Nanobody variants against Mycobacterium tuberculosis MPT53

The nanobody covered a patch of MPT53, a soluble secreted antigen of Mycobacterium tuberculosis, where a helix beginning with a proline and a phenylalanine meets several loops. These loops carry exposed tryptophans and an arginine, and another helix borders the site.

Target sequence: DERLQFTATTLSGAPFDGASLQGKPAVLWFWTPWCPFCNAEAPSLSQVAAANPAVTFVGIATRADVGAMQSFVSKYNLNFTNLNDADGVIWARYNVPWQPAFVFYRADGTSTFVNNPTAAMSQDELSGRVAALTS

Starting nanobody sequence: EVQLLESGGGEVQPGGSLRLSCAASGFTISRYIMSWYRQAPGKQREWVSVITPKGNIAYAESVKGRFTISRDNAKNTLYLQMSSLRAEDTAVYYCARLSLERPGFYIDSWGQGTLVTVKP

Computed backbone of the complex, before any changes:
């Protein structure tokens, strides 16, 4: 998938290569720290990611300073990689119009884009979509 | 001119209740995503609750079951009914209007805030 041909910096300052996700079940989650629906669904992201170690979760944050992004990660105990996309480059690469948004990658490289800017994804829906990535 | 004016803050004992109001002018409140945020001293401003034009509502986990967001379209006013208040709810509460801008939602207007103090 050409969209995975990017490099970025994590919120901790480490390099990240999008190509590392090729051939793996993965969830990309596009968020901002001030968005109500991102805040509302973040606990589900934490729980579902912890329950599914075979699936790589990567958050992609924009439209805030790094401190606000880091505080959001700490607040919700997001124990997966989150990228600093303050420049919006990865958001643009995926043509993401509004947060929250998801890209669900299967190991065969196919993906599903889910975007509802006026509702949080429920934990049940997220769990179901993640389970489908490894079945 | 878009303006948001919060009121209803004050001091309250633990377990008490308050109702915050946000009077809106310069726009029709029911056409916008409206939200409450709060900021405790020394902390980052954090989201509390949201209501959409279609009536979808969400709450931060820390306030679920204790706070209720609503609006009165005839008075063009947003409300936050707070009950079972705790010391950690002490903060300045802000009303916000959100609009869609690419990429993402943007808070395009804030109120001045109203202080809620829950006594120890």
């Amino acid at each position: 998938d050409e969209r995975l041909q990017f490099t970025a910096t994590t919120l901790s300052g480490a390099p990240f290569d999008g190509a590392s996700l090729q051939g793996k079940p993965a969830v990309l989650w596009f968020w901002t720290p001030w968005c109500p629906f991102c805040n509302a669904e973040a606990p589900s992201l934490s729980q579902v990611a912890a329950a599914n170690p075979a699936v790589t979760f990567v958050g992609i944050a924009t439209r805030a300073d790094v401190g606000a992004m880091q505080s959001f990660v700490s607040k919700y105990n997001l124990n997966f990689t989150n990228l600093n996309d303050a420049d919006g480059v990865i958001w643009a690469r995926y043509n993401v119009p509004w947060q929250p948004a998801f890209v669900f990658y299967r190991a065969d490289g196919t993906s599903t884009f889910v975007n509802n800017p006026t509702a949080a994804m429920s934990q049940d829906e997220l769990s179901g979509r993640v389970a489908a990535l490894t079945s | 001119e878009v303006q948001l004016l919060e009121s209803g803050g004050g001091e309250v004992q633990p377990g008490g209740s308050l109702r915050l109001s946000c009077a809106a002018s310069g726009f029709t409140i029911s056409r916008y995503i409206m939200s409450w945020y709060r900021q405790a001293p020394g902390k980052q401003r954090e989201w509390v609750s949201v209501i959409t034009p279609k009536g979808n509502i969400a709450y931060a986990e820390s306030v679920k079951g204790r706070f209720t967001i609503s609006r009165d379209n005839a008075k063009n006013t947003l409300y936050l009914q707070m009950s079972s208040l705790r010391a950690e709810d002490t903060a300045v509460y802000y009303c916000a209007r959100l609009s869609l801008e690419r990429p993402g939602f943007y808070i395009d207007s804030w109120g001045q805030g109203t202080l809620v103090t829950v006594k120890p």

All structures and effects on binding were computed by a predictive model, not measured. Residues are numbered sequentially along each chain, without an antibody numbering scheme.

In the starting design, the nanobody's framework residue W47 lay against target P36, N39 and A40. Also in the framework, Y37 hydrogen-bonded to the backbone of target W34, and E46 formed a salt bridge with target K75. V50 in CDR2 and L98 in CDR3 both met target P36, while the rest of CDR3 spread over the target's loops. Each variant was made from the working design, meaning the best one up to that point, and was compared with it.

I107P, in CDR3, was predicted to be deleterious. The isoleucine had rested against target W34, and with proline the model could not place the nanobody reliably. Proline has a shorter reach and no backbone NH, so it may have both removed a hydrophobic contact and distorted the base of the loop. The mutation was dropped.

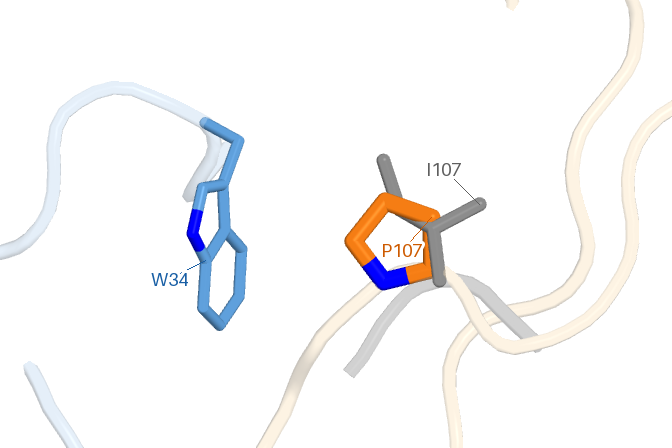
I107P beside target W34, with the old side chain in gray, the new one in orange and the target in blue. These views use one predicted model apiece and draw its polar contacts as dashes; some don't hold up in repeat predictions, and the text doesn't count them.

G104W, also in CDR3, was predicted to be neutral and was not kept. The glycine had made a backbone-to-backbone hydrogen bond with target P97. Tryptophan instead lay against target P97 and W98, while binder R102 lost its contact with W98 and binder Q44 reached target A68. The new packing may have roughly repaid what was lost.

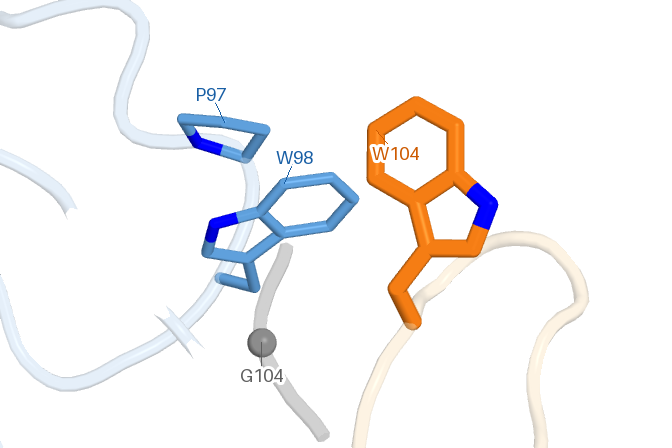
G104W with target P97 and W98, the old binder superimposed on the new pose.

With N56I in CDR2, the nanobody was far less likely to bind, by the model, and the variant was set aside. The asparagine had only grazed target T118, yet the variant had no dependable binding pose. So faint a contact does not explain so large an effect. One possibility is that a beta-branched, hydrophobic residue disturbed the shape of CDR2.

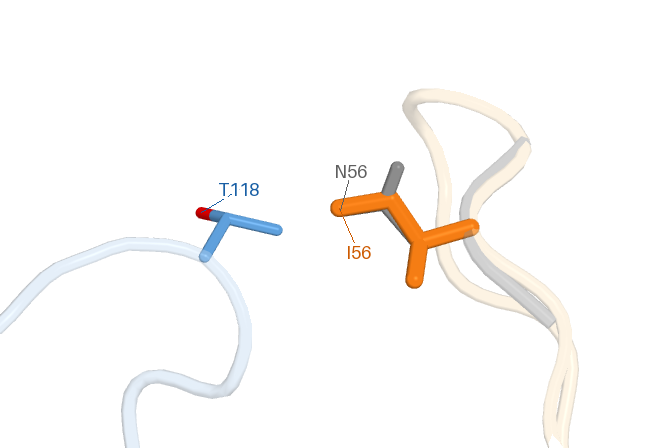
N56I shown with target T118.

The prediction for Y106L in CDR3 was neutral, so the working design did not change. Tyrosine had made marginal contact with target W34 and R63, whereas leucine packed against R63. Binder Y37, P103 and F105 also gained packing on target W34, R63 and W98, respectively. These extra contacts brought no clear advantage, and leucine had nothing to offer the arginine's charge.

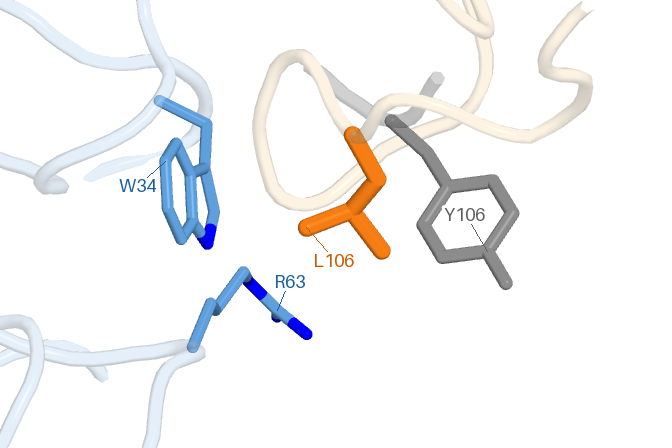
Y106L shown with target W34 and R63.

R102V, in CDR3, left the nanobody about as likely to bind, by the model, and was not retained. Arginine had lain along target P97 and W98, and valine kept only W98. The backbone hydrogen bonds from binder G104 and F105 to target P97 and Q99 disappeared, but F105 bonded to target W34 and met target R63, and binder I33 reached target W98. The loop seemed able to settle in more than one comparable arrangement.

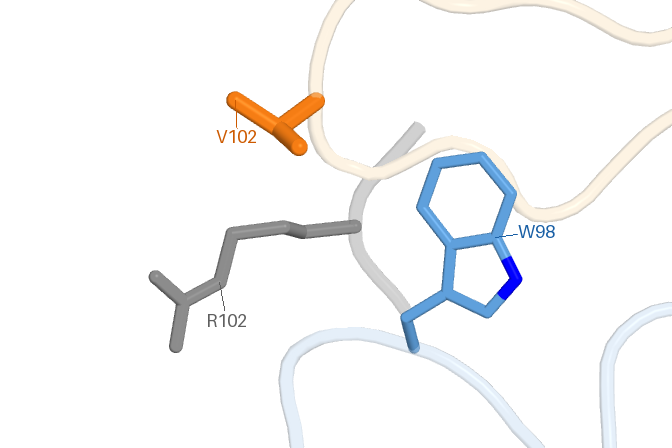
R102V with target W98, the old binder superimposed on the new pose.

In CDR2, T52N was predicted to be neutral. Threonine had only brushed target F37 and T118, while asparagine packed against T118 and hydrogen-bonded to its backbone and side chain. Binder I33 and F105 gained packing too, but the salt bridge from binder E46 to target K75 was lost, as were the contacts of binder R102 and I107 with the target's tryptophans. Gains and losses apparently cancelled, and threonine stayed.

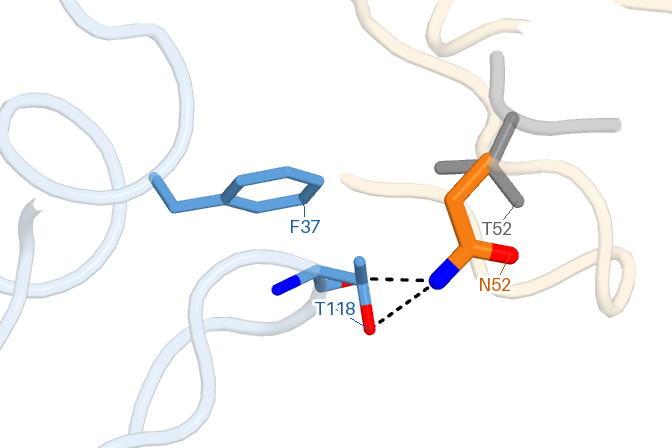
T52N shown with target F37 and T118.

The CDR3 mutation E101Y was also predicted to be neutral and was left out. Glutamate had been at the fringe of target R63 and W98, and tyrosine scarcely reached R63. Nearby, binder P103 gained packing on target R63 and P97 and a backbone hydrogen bond with target W98, while binder I107 lost target W34. The aromatic ring itself found little to do.

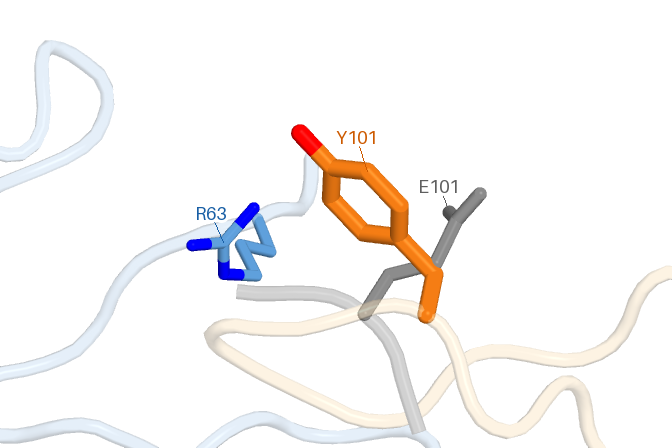
E101Y shown with target R63.

Y106E was predicted to be beneficial and entered the working design. Where tyrosine had hardly engaged target W34 and R63, glutamate packed against W34 and formed a salt bridge with R63. A backbone hydrogen bond to target Q99 also passed from binder F105 to G104. Since leucine had touched the same arginine without benefit, the complementary charge was the likely source of the gain.

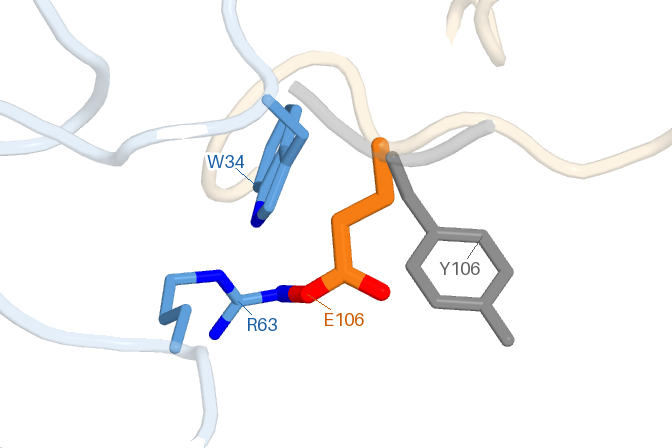
Y106E shown with target W34 and R63.

On that background, G104I was predicted to be neutral and was not carried forward. Glycine's backbone hydrogen bonds to target P97 and Q99 gave way to isoleucine packing on target W98. Binder F105 resumed the bond to target Q99, binder Q44 bonded to the backbone of target A68, and binder R102 left target W98. As with tryptophan here, a larger side chain seemed only to exchange one set of contacts for another.

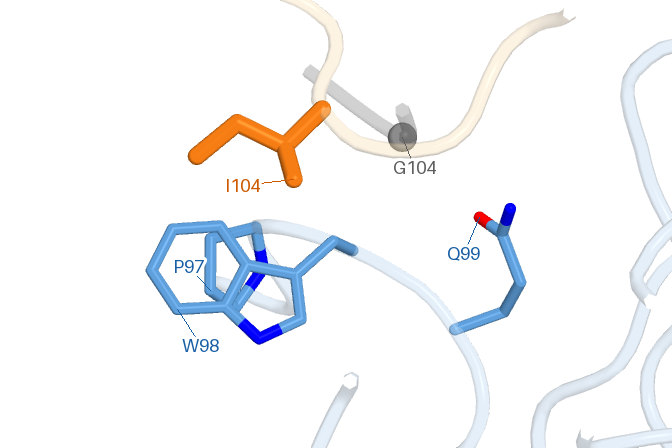
G104I shown with target P97, W98 and Q99.

A58L, in CDR2, made the nanobody more likely to bind, by the model, and was kept alongside Y106E. Alanine had scarcely reached target A40, whereas leucine lay against both A40 and target F37. Binder I33 also gained contact with F37, and binder Y37 with target W34. The longer side chain probably filled spare room beside the helix and buried more of its hydrophobic face.

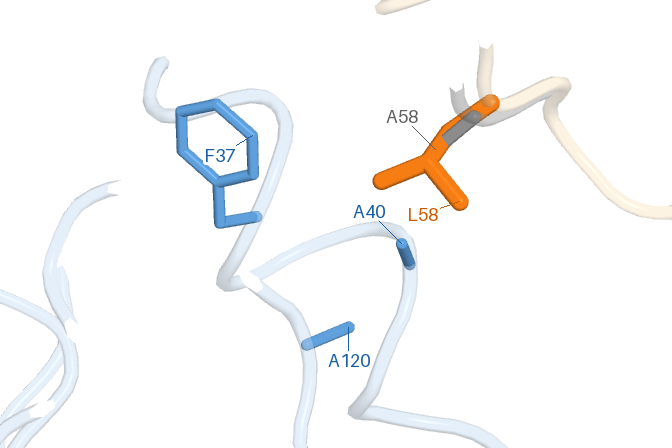
A58L shown with target F37, A40 and A120.

The model rated I33L, in CDR1, as deleterious, so isoleucine remained. Both isomers touched target F37. With leucine, however, binder T52 lost target F37, binder L58 lost target A40, and binder I107 lost target W34. Moving the side chain's branch point may have shifted the fit of the surrounding residues, even with size and hydrophobicity preserved.

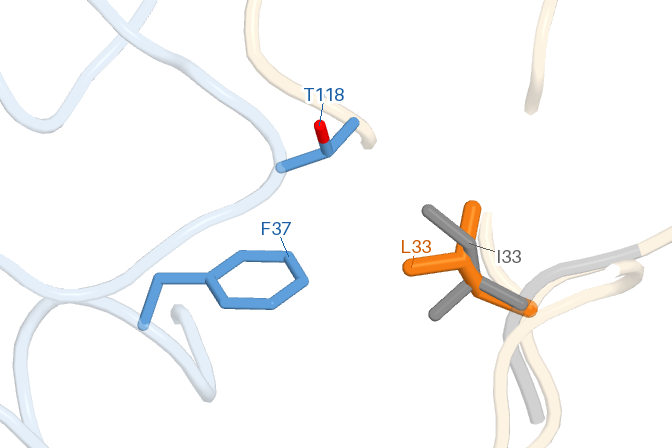
I33L shown with target F37 and T118.

E106K was predicted to be probably deleterious and was not adopted. Glutamate's salt bridge with target R63 and its packing on target W34 were replaced by a lysine lying against R63, which put like charges close together. Binder I33, Y37 and Q44 also lost packing. Binder E101 took over the salt bridge, and binder P103 and F105 gained contacts, which may have softened the cost of the repulsion.

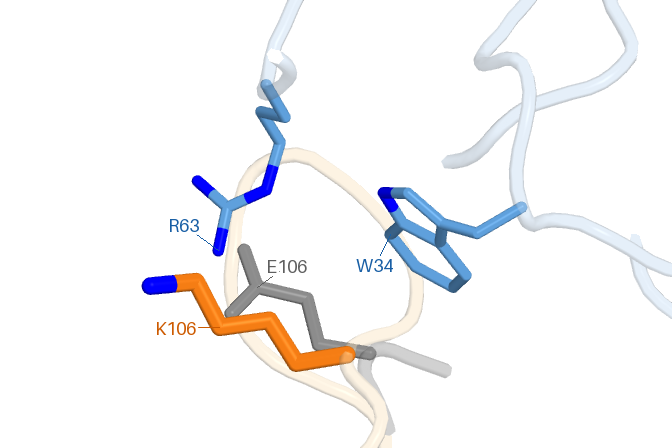
E106K shown with target W34 and R63.

E106Y, which restored the starting residue, probably left the nanobody less likely to bind, by the model. Tyrosine packed on target R63 and hydrogen-bonded to it, but lacked the salt bridge and the contact with target W34. Binder F105 gained packing, while binder Y37 and Q44 lost some. Though uncertain, the result fitted a preference for negative charge at this position, and glutamate was retained.

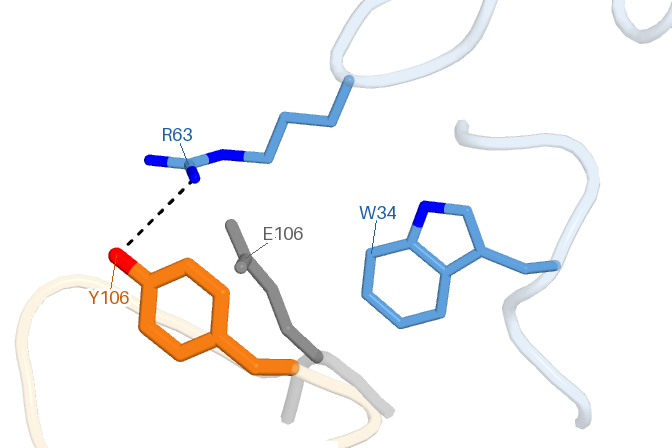
E106Y shown with target W34 and R63.

V50L, in CDR2, was predicted to be strongly deleterious and was discarded. Valine had sat against target P36 and F37 in the middle of the interface, and the leucine variant yielded no trustworthy pose. The likeliest reading is that this spot was already full, so that even one more carbon kept the surfaces from closing.

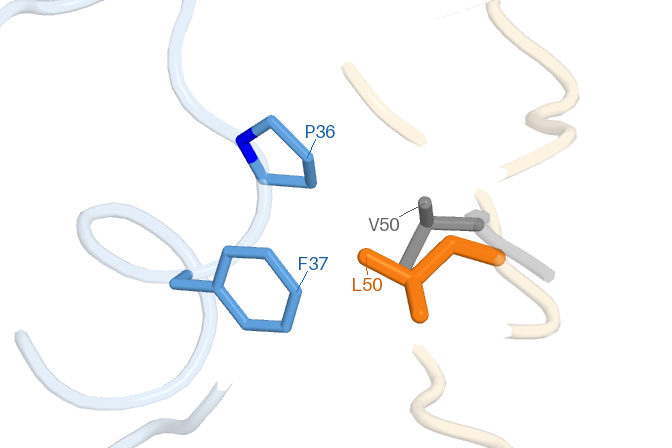
V50L shown with target P36 and F37.

For E101P the predicted effect was beneficial, and the mutation joined Y106E and A58L in the working design. Glutamate had made no consistent contact with the target, while proline rested on target W98, with no other contacts changed. Proline rings pack well against aromatic faces, and this one may also have steadied CDR3. Tyrosine had been neutral here, though on an earlier background, which suggests that removing the charge was not enough by itself.

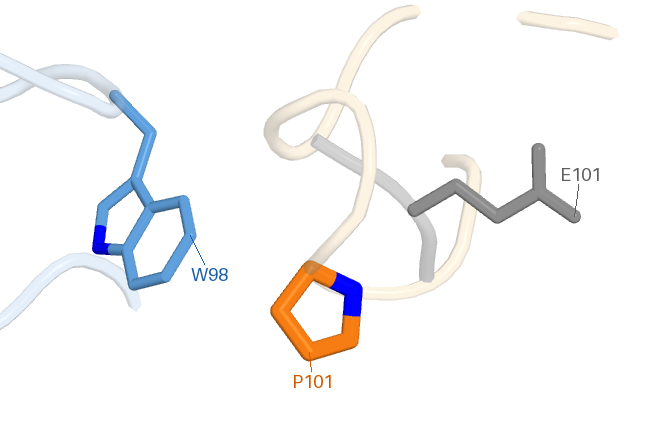
E101P with target W98, the old binder superimposed on the new pose.

F105L, in CDR3, was predicted to be neutral, and phenylalanine stayed. Leucine preserved the packing on target W98 and P117 and the backbone hydrogen bond to target Q99, but not the contact with target T118. Binder R102 gained target W98, while binder V50 lost target F37 and binder E106 lost its salt bridge. An aromatic ring therefore seemed unnecessary here, and the loss of the salt bridge could apparently be absorbed in this setting.

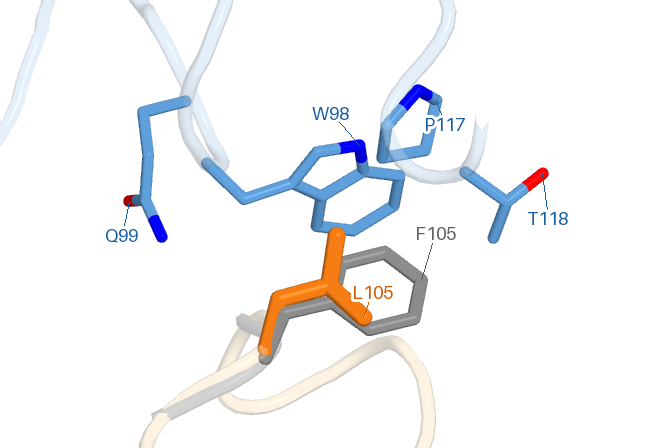
F105L shown with target W98, Q99, P117 and T118.

I107P, this time added to A58L+E101P+Y106E, made the nanobody far less likely to bind, by the model, and was rejected. Isoleucine had packed on target W34, which proline only skimmed. Binder E106 also lost W34, binder F105 lost its hydrogen bond to target Q99, and binder V50 lost target F37. New contacts from binder R45, R102 and P103 did not compensate. The spread of these losses suggested a change in the path of CDR3.

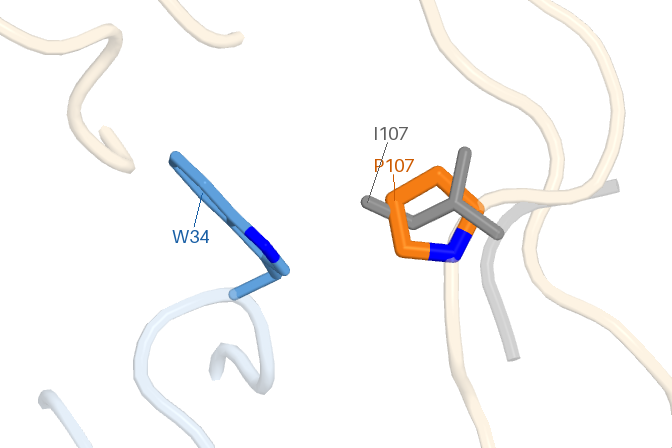
I107P shown with target W34.

The best design overall was A58L+E101P+Y106E. Its interface was predicted with confidence, and by the model it was far more likely to bind than the starting nanobody.

Final sequence: EVQLLESGGGEVQPGGSLRLSCAASGFTISRYIMSWYRQAPGKQREWVSVITPKGNILYAESVKGRFTISRDNAKNTLYLQMSSLRAEDTAVYYCARLSLPRPGFEIDSWGQGTLVTVKP

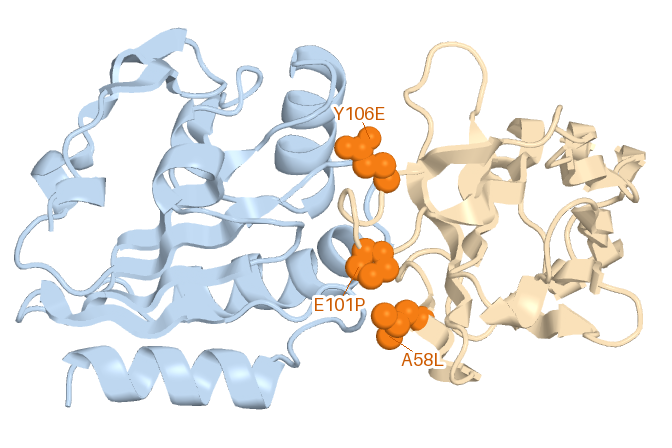
The whole final complex, with the target in pale blue, the binder in pale orange and the side chains that differ from the start as orange spheres.

The predictions favored a close hydrophobic fit around target P36, F37 and A40, supplied by binder I33, W47, V50, T52, L58 and L98. Shape mattered at each position tested with leucine: it was preferred to alanine at 58, but valine was preferred at 50 and isoleucine at 33. In the framework, binder Y37, Q44 and E46 added contacts with target W34, A68 and K75, although these positions were never varied.

Along the target's loops, the predictions favored proline at binder position 101 against target W98, glutamate at 106 beside target R63 and W34, and isoleucine at 107 against target W34. Binder position 105 accepted phenylalanine or leucine, with its backbone bonded to target Q99. Binder positions 52, 102 and 104 tolerated the substitutions tried but gained nothing from them. The changes to avoid, by the model, were proline at 107, leucine at 50 or 33, isoleucine in place of N56, and probably lysine or tyrosine at 106.